User: The target is the bacterial sarcosine oxidase gamma subunit.

Target sequence: MARSARARRCACTIWGRASPRASRSCRSSTPRERAFMVEPSEWPAPIEAAGLAVRMEEGMQAATLRYFEPGGAFAAAVREASGAALPQPLEAAQSADGQLTLAWCSPTETLLLTPSAERLAQLEARLASAPDGCLVNLSGGLEVLRVTGERLAELLSCLGGTASVPRPGEARRSRVADVPVLALSVRPGEALLLVDRAYAEHLMGWIRETLLDFEGA

Starting minibinder: HKMTIEELVKQLVEEYAPGELTDEEVEEAYQLFLEAGFNDDYDDPEEAADAAWEFVKDYAYMKRANQ

The two are predicted to dock like this:
């Protein structure tokens, strides 16, 4: 069924992939411009409280890998170019060198994160001619929050319920403080929350207020 | 009676892809859709049903590719 074919080709974020507003065009390639980005007077300060640390990952690069066959020619091209396999449903994993994090988003889409703009550019170039799929750069539209600490599950359960807490190796959509996120983890005591840049400061503020309550308990 | 998202998805499968998926495949795909948290992306049940339908189609393609 092709009820939203144009919206599918023009999806620029990992949320709302099959938007019913199919005539909504792909906005500029820089989602930050579309969101009417206002430079904060400063980046939100890292939070360290209640045995937890939360920070925005400055400089983290994000992209999606889009494909028709998770076991086909594009997947092979991704493995050859990156050294990492596409994840299985609901899974997240890191490459052996720790430079790439891949997280399953849907049967046809995998999130890719890297702290290296050079590595992302190399992947873009190598996958530009790959068959049956593509890489879509999302670095201007998303922010990544890193949450670490032994009370991680307690914090995320408070803000978004038990379903928002990824175990190591998992990736799931949820809402955290009523903000849509992709939540993933590749090691114990750590989670990454991907959030639209427009909501990142709000989410950090809500987390900060919640952690004040944790310290008072 | 207001139709659930799952009921809307089954209706769309019957209408647009009759005989292409078993009831079990549709249910399996829908449960994965829920497990992945896709419902949290939508406030409107019809939008969620459209997204779920596209997910079910992609799931079927994924299963064929892995056979």
């Amino acid at each position: 069924m092709a009820r939203s074919a144009r919206a599918r080709r023009c999806a620029c974020t990992i949320w709302g992939r099959a938007s019913p507003r199919a005539s909504r065009s792909c906005r500029s390639s820089t989602p930050r411009e579309r969101a009417f980005m206002v430079e904060p007077s400063e980046w939100p300060a890292p939070i360290e409280a209640a045995g937890l640390a939360v920070r925005m990952e400055e400089g983290m690069q994000a992209a999606t890998l889009r494909y028709f066959e998770p076991g086909g020619a594009f997947a092979a091209a991704v493995r050859e170019a990156s050294g990492a396999a596409l994840p299985q449903p609901l899974e997240a994993a890191q490459s052996a060198d720790g430079q790439l994090t891949l997280a399953w988003c849907s049967p046809t889409e995998t999130l890719l994160l890297t702290p290296s703009a050079e590595r992302l550019a190399q992947l873009e170039a190598r996958l530009a001619s790959a068959p049956d799929g593509c890489l879509v750069n999302l670095s201007g539209g998303l922010e990544v929050l890193r949450v670490t600490g032994e009370r991680l599950a307690e914090l995320l359960s408070c803000l978004g319920g038990t379903a928002s807490v990824p175990r190591p190796g998992e990736a799931r959509r949820s809402r955290v403080a009523d903000v849509p996120v992709l939540a993933l983890s590749v090691r114990p005591g750590e989670a990454l929350l991907l959030v639209d840049r427009a909501y990142a400061e709000h989410l950090m503020g809500w987390i900060r207020e919640t952690l004040l309550d944790f310290e008072g308990a | 009676h207001k139709m659930t998202i799952e009921e809307l998805v089954k209706q769309l499968v019957e209408e647009y892809a009759p005989g292409e998926l078993t009831d079990e495949e549709v249910e399996e795909a829908y449960q994965l859709f829920l497990e992945a948290g896709f419902n949290d992306d939508y406030d409107d049940p019809e939008e969620a049903a459209d997204a779920a339908w596209e997910f079910v189609k992609d799931y079927a393609y994924m299963k064929r590719a892995n056979q």

Model: All structures and binding changes described here are computed, not measured.

User: If we swap in D41F, does the binder hold the target any differently?

Model: Yes, it is predicted to hold on far better. In the binder's loop, Asp41 touches target Trp15 and forms a salt bridge with Arg173. Phe41 keeps both neighbours, reaches target Pro180 and Val181, and takes over from binder Asp40 in making a backbone hydrogen bond to target Arg175. A ring probably suits this largely nonpolar patch better than a charge. This candidate becomes the template.

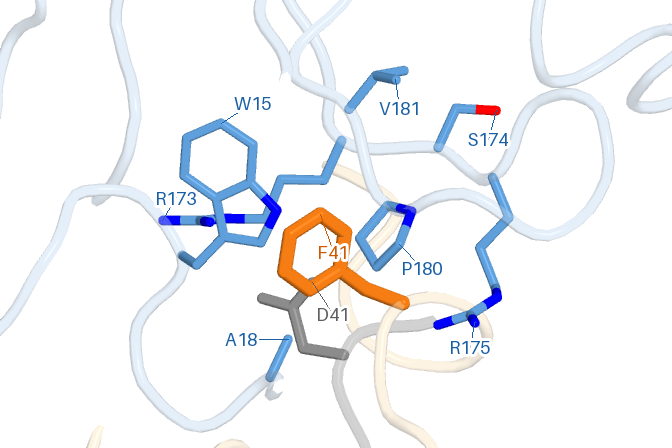
D41F near target Trp15, Arg173 and Pro180, with the old side chain gray, the new one orange and target residues blue. Here and below, any dashes link polar atoms that lie close in one sampled model; some don't hold up in repeat predictions, and the text doesn't count them.

User: True or false: F38A+D40S+D50E+Y61K changes binding very little.

Model: False; predicted binding improves. The pose shifts, and in the loop Ala38 gives up most of Phe38's contact with target Ser106 and Arg173, while Ser40 hydrogen-bonds to target Ser174 and Arg175. Binder Phe41 loses its backbone bond. In helix 3, position 50 stays off the interface and Lys61 drops Tyr61's contact with target Phe68. The credit cannot be divided here, and all four substitutions enter the template.

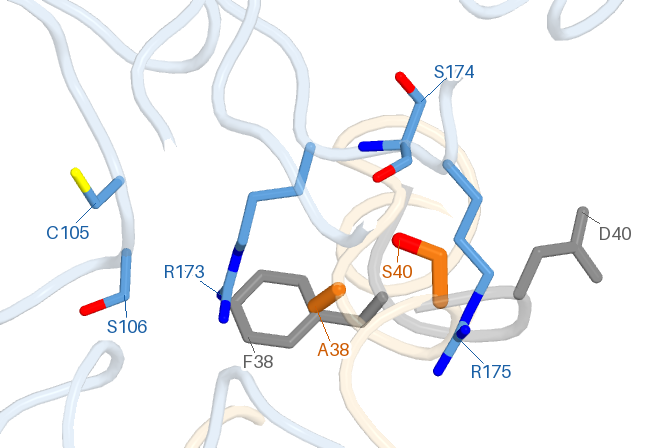
D40S and F38A beside target Ser106, Arg173, Ser174 and Arg175.

User: Does F41L bind less or more avidly than the template?

Model: Less avidly, by prediction. Leu41 still meets target Trp15 and Arg173 but loses Ile14, Ala18, Pro180 and Val181 as the pose shifts. Leucine is nonpolar too, but seemingly too small to span the patch. Phe41 stays.

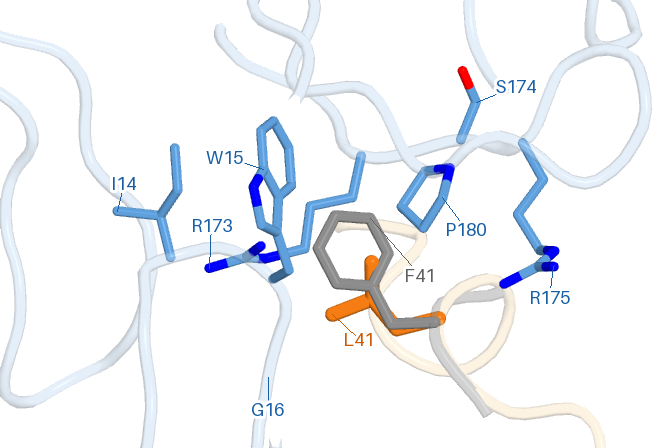
F41L among target Ile14, Trp15, Arg173 and Pro180.

User: If the binder carried E47N, would binding get stronger?

Model: No, it is expected to weaken greatly. Glu47, in helix 3, has no lasting target contact, and Asn47 only grazes target Arg17. The binder shifts, parting its Glu35 from target Leu90 and its Ser40 from target Ser174. The contacts at position 47 do not explain so large a loss. Glu47 is kept.

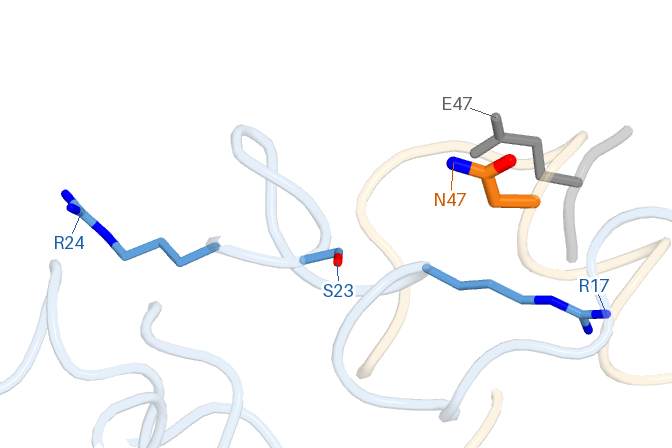
E47N with target Arg17, Ser23 and Arg24.

User: Can L32F+E35G out-bind the template?

Model: No, it falls far short in the prediction. In the template's helix 2, Leu32 nestles against target Pro89, Leu90 and Trp104, while Glu35 touches target Leu90 and has a backbone hydrogen bond with Arg172. The candidate cannot be placed reliably, so its contacts are unknown. Phenylalanine may crowd the site, or glycine may loosen the helix. Neither is adopted.

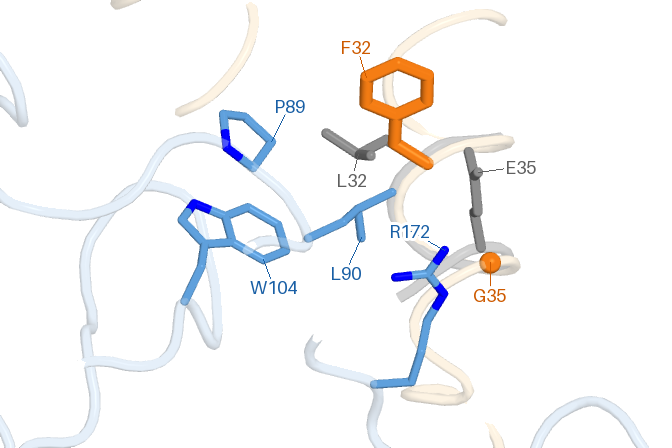
L32F+E35G laid onto the template's pose, near target Pro89, Leu90, Trp104 and Arg172.

User: Does A36D+S40Q+Y42W+Y59V make a better or a worse binder?

Model: A far worse one, as modelled. In the template, helix 2's Ala36 lies against target Trp104 and bonds backbone to backbone with Arg173. Binder loop residues Ser40 and Tyr42 meet target Ser174, Arg175 and Arg17, and helix 3's Tyr59 brushes target Pro107. No trustworthy pose emerges for the candidate. A charge beside Trp104 could be costly, but any of the four substitutions may contribute. The template stands.

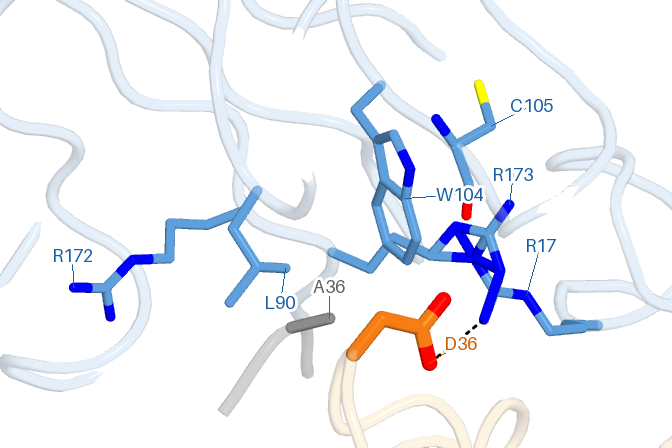
A36D near target Leu90, Trp104 and Arg173.

User: With A29G+L34S swapped in, does the binder's hold change?

Model: Yes, its predicted hold improves. Neither helix 2 position touches the target steadily, before or after, so the effect is presumably indirect. Binder Phe41 regains its backbone bond to target Arg175, and binder Tyr42 gains a hydrogen bond to target Arg173. Meanwhile binder Ala36 and Ser40 lose contact with target Trp104 and Ser174, respectively. Both substitutions join the template.

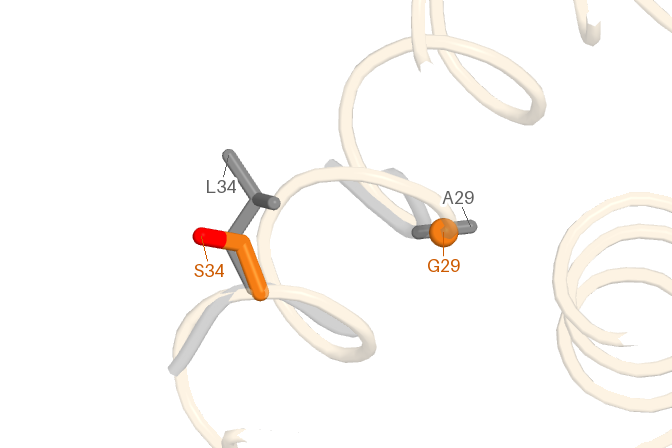
A29G+L34S, with no target residue near enough to draw.

User: True or false: F41I+D43G makes little difference to binding.

Model: False; computed binding deteriorates. Ile41 keeps target Trp15, Arg173 and Pro180 and adds Ser174, but loses Ile14 and Val181. In the same loop, Gly43 lacks Asp43's salt bridge to target Arg175. The lost reach recalls Leu41, though the two substitutions are not separated here. Both are dropped.

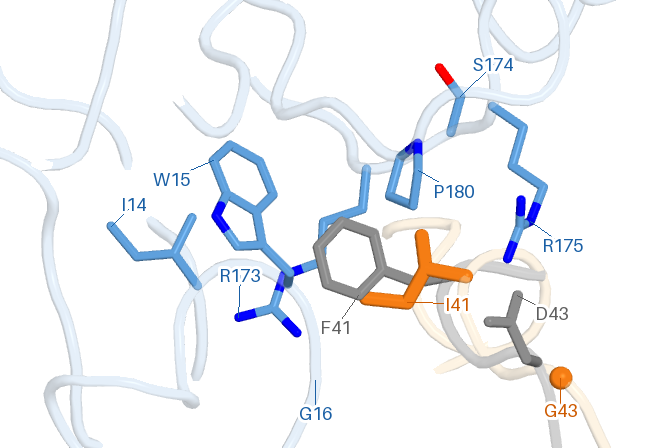
F41I+D43G with target Ile14, Trp15, Arg173 and Arg175.

User: Is A36T a less or more avid binder than the template?

Model: Less avid, the prediction says. Thr36 retains the backbone bond to target Arg173 and adds contact with Leu90, but the pose shifts, and binder Tyr42, Asp43 and Asp58 each lose a polar link. The branched side chain may be too bulky where the backbones meet. Ala36 remains.

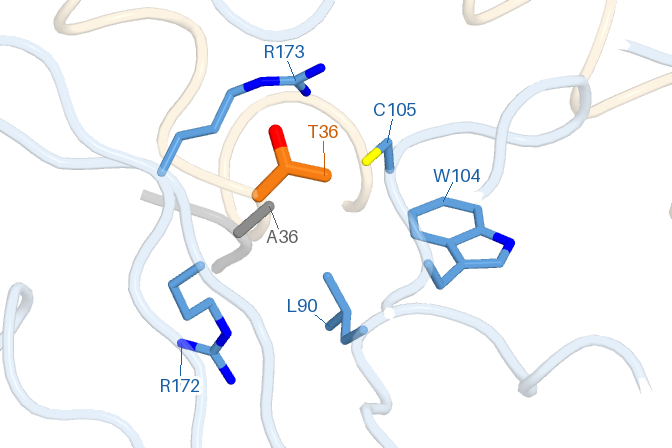
A36T beside target Leu90, Trp104 and Arg173.

User: Would A38E strengthen binding?

Model: No, predicted binding weakens sharply. Ala38 only skims target Arg173, whereas Glu38 forms a salt bridge with it. Yet the binder shifts: its Tyr42 loses the hydrogen bond to that arginine, and its Phe41 loses target Ile14 and the bond to Arg175. An attractive charge pair apparently costs more than it brings when it displaces its neighbours. Ala38 stays.

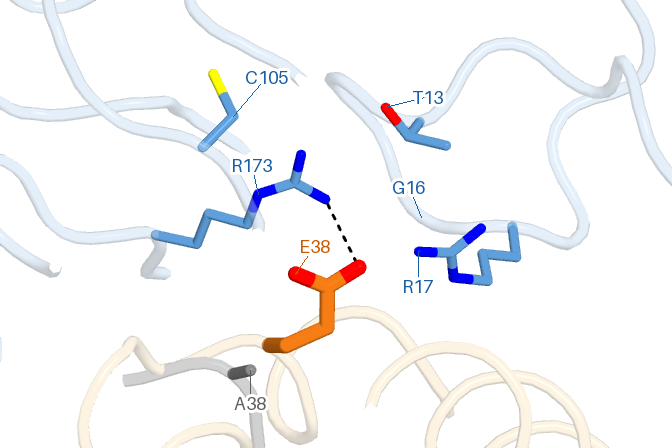
A38E near target Arg17, Cys105 and Arg173.

User: Can S40A out-bind the template?

Model: No, the prediction is a tie. Ala40 keeps the backbone hydrogen bond to target Arg175 and rests against that residue, although binder Phe41 loses its own bond there. The serine hydroxyl therefore looks dispensable in this template. With nothing gained, Ser40 is retained.

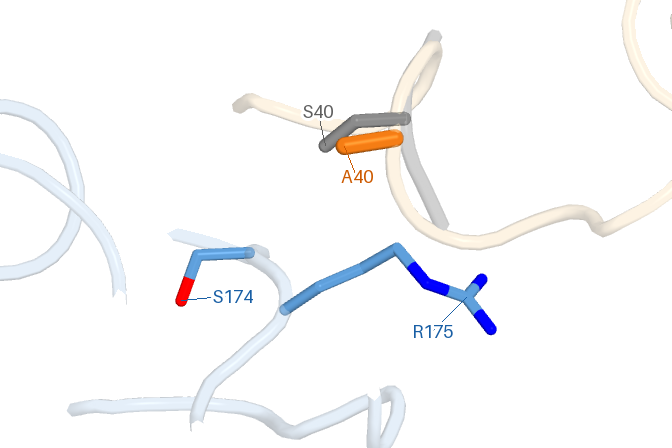
S40A beside target Ser174 and Arg175.

User: Does D58L turn this into a better or a worse binder?

Model: A much worse binder, as computed. Asp58, in helix 3, forms a salt bridge with target Arg9, hydrogen-bonds to Thr108 and lies against Pro107. Leucine can make neither polar link, and the binder docks differently, with Leu58 against target Arg66, Phe68, Gly133 and Cys134. The aspartate probably helps fix the orientation, and it stays.

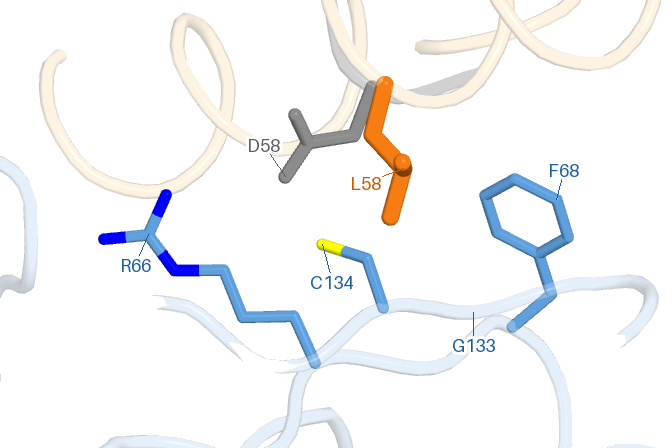
D58L, with the template laid onto the candidate's pose, near target Arg66, Phe68, Gly133 and Cys134.

User: If we swap in D43E, does the binder hold on any differently?

Model: Not really; the modelled hold is about the same. Glu43 makes only glancing contact with target Arg175, so Asp43's salt bridge is gone, as is binder Ser40's backbone bond to that arginine. The bridge seems to matter little, which points toward Ile41 as the liability in F41I+D43G. The template keeps Asp43.

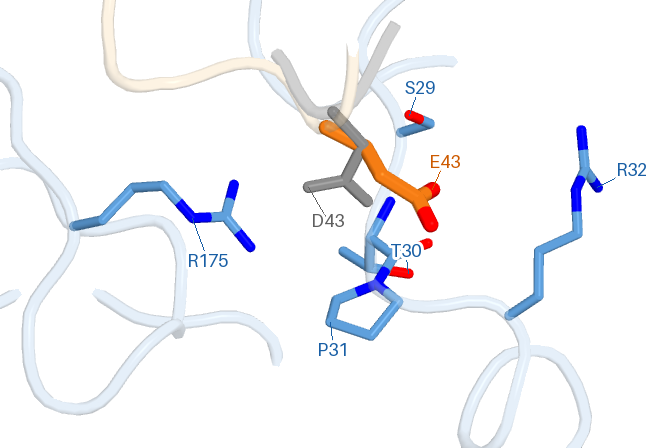
D43E with target Pro31, Arg32 and Arg175.

User: True or false: D58M leaves binding nearly unchanged.

Model: False; predicted binding deteriorates severely. Asp58's links to target Arg9 and Thr108 vanish, and in a different pose Met58 meets target Arg66, Tyr67, Phe68, Gly133 and Cys134. Flexible methionine fares much as leucine does, suggesting that the missing carboxylate is the problem. The template is unchanged.

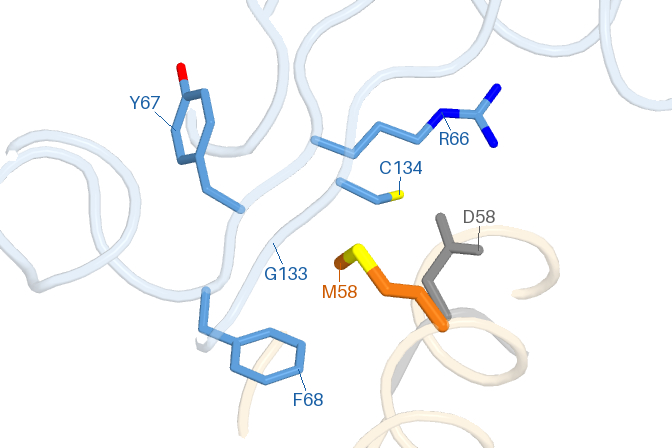
D58M, with the template laid onto the candidate's pose, near target Arg66, Tyr67 and Phe68.

User: If the binder carried A38F, would it bind more strongly?

Model: No, it is expected to bind more weakly. Phe38 makes fuller contact with target Arg173 than alanine does, but the pose shifts. Despite some new packing elsewhere, binder Glu35 and Phe41 lose their backbone bonds, and Phe41 leaves target Ile14. As with glutamate, a larger side chain appears to unsettle the loop. Ala38 is kept.

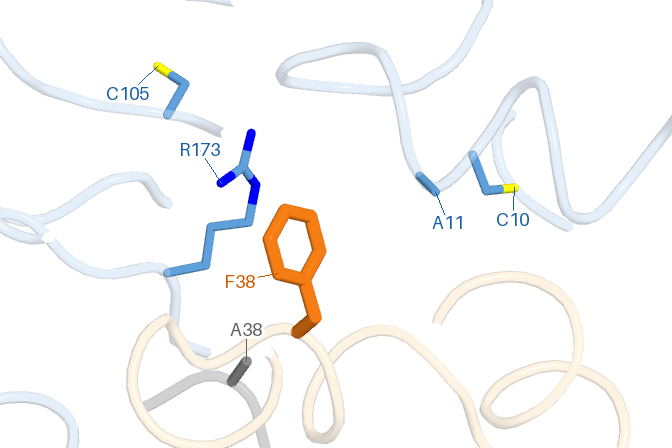
A38F near target Cys10, Ala11, Cys105 and Arg173.

User: Is the binder better or worse with D58L+Y59F?

Model: Far worse, by prediction. The binder again docks differently, trading Asp58's polar links for Leu58's contacts with target Arg66, Phe68, Gly133 and Cys134. Binder Tyr59 only brushes target Pro107, while Phe59 leans on target Phe68. D58L alone brings a large predicted loss, and Y59F does not rescue it. Neither is adopted.

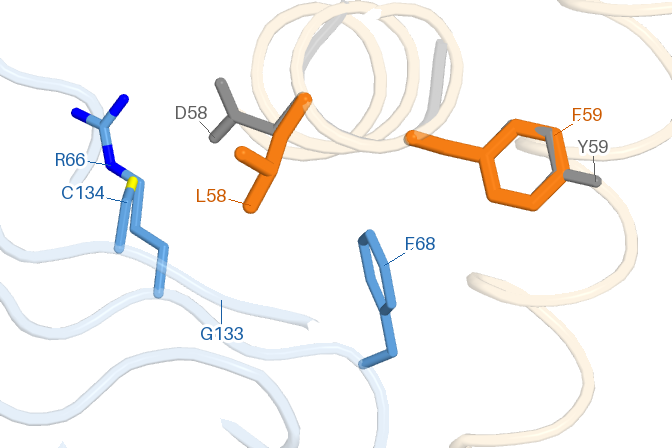
D58L+Y59F, with the template laid onto the candidate's pose, near target Arg66, Phe68 and Cys134.

User: Which candidate ranks best overall?

Model: The one carrying A29G+L34S+F38A+D40S+D41F+D50E+Y61K. It is predicted to bind far better than the start, with a confidently modelled interface.

Its sequence: HKMTIEELVKQLVEEYAPGELTDEEVEEGYQLFSEAGANSFYDDPEEAAEAAWEFVKDYAKMKRANQ

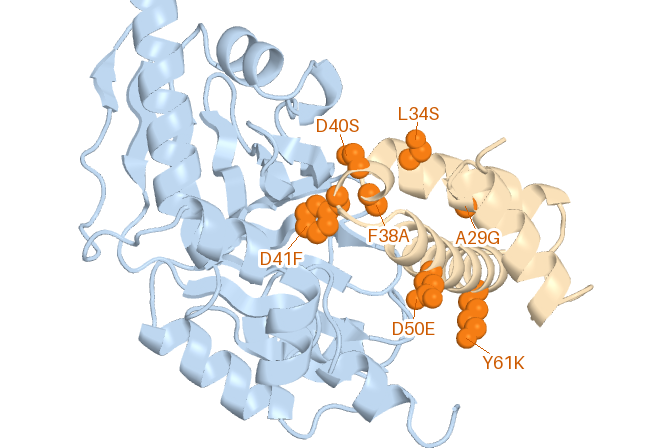
The final complex, with the target pale blue, the binder pale orange and side chains that differ from the start as orange spheres.

User: What does this target want from a binder?

Model: The predictions favor phenylalanine at binder position 41, spanning target Ile14, Trp15, Arg173, Pro180 and Val181, and aspartate at 58, pairing with target Arg9 and Thr108. They favor alanine at 36 and 38, probably because small side chains let the binder keep its hydrogen bonds along the target strand from Arg172 to Arg175.

Further packing comes from binder Leu32 against target Pro89, Leu90 and Trp104, and from binder Phe55 and Met62 around target Pro107, though none of these is varied alone. Binder Glu47 and the Gly29 and Ser34 pair are preferred without steady target contact, while position 40 tolerates alanine and 43 glutamate.

The predictions disfavor aspartate or smaller aliphatic residues at 41, added bulk at 36 or 38, and nonpolar replacements at 58. A new contact, even a salt bridge, can be a poor trade when it disturbs those already in place.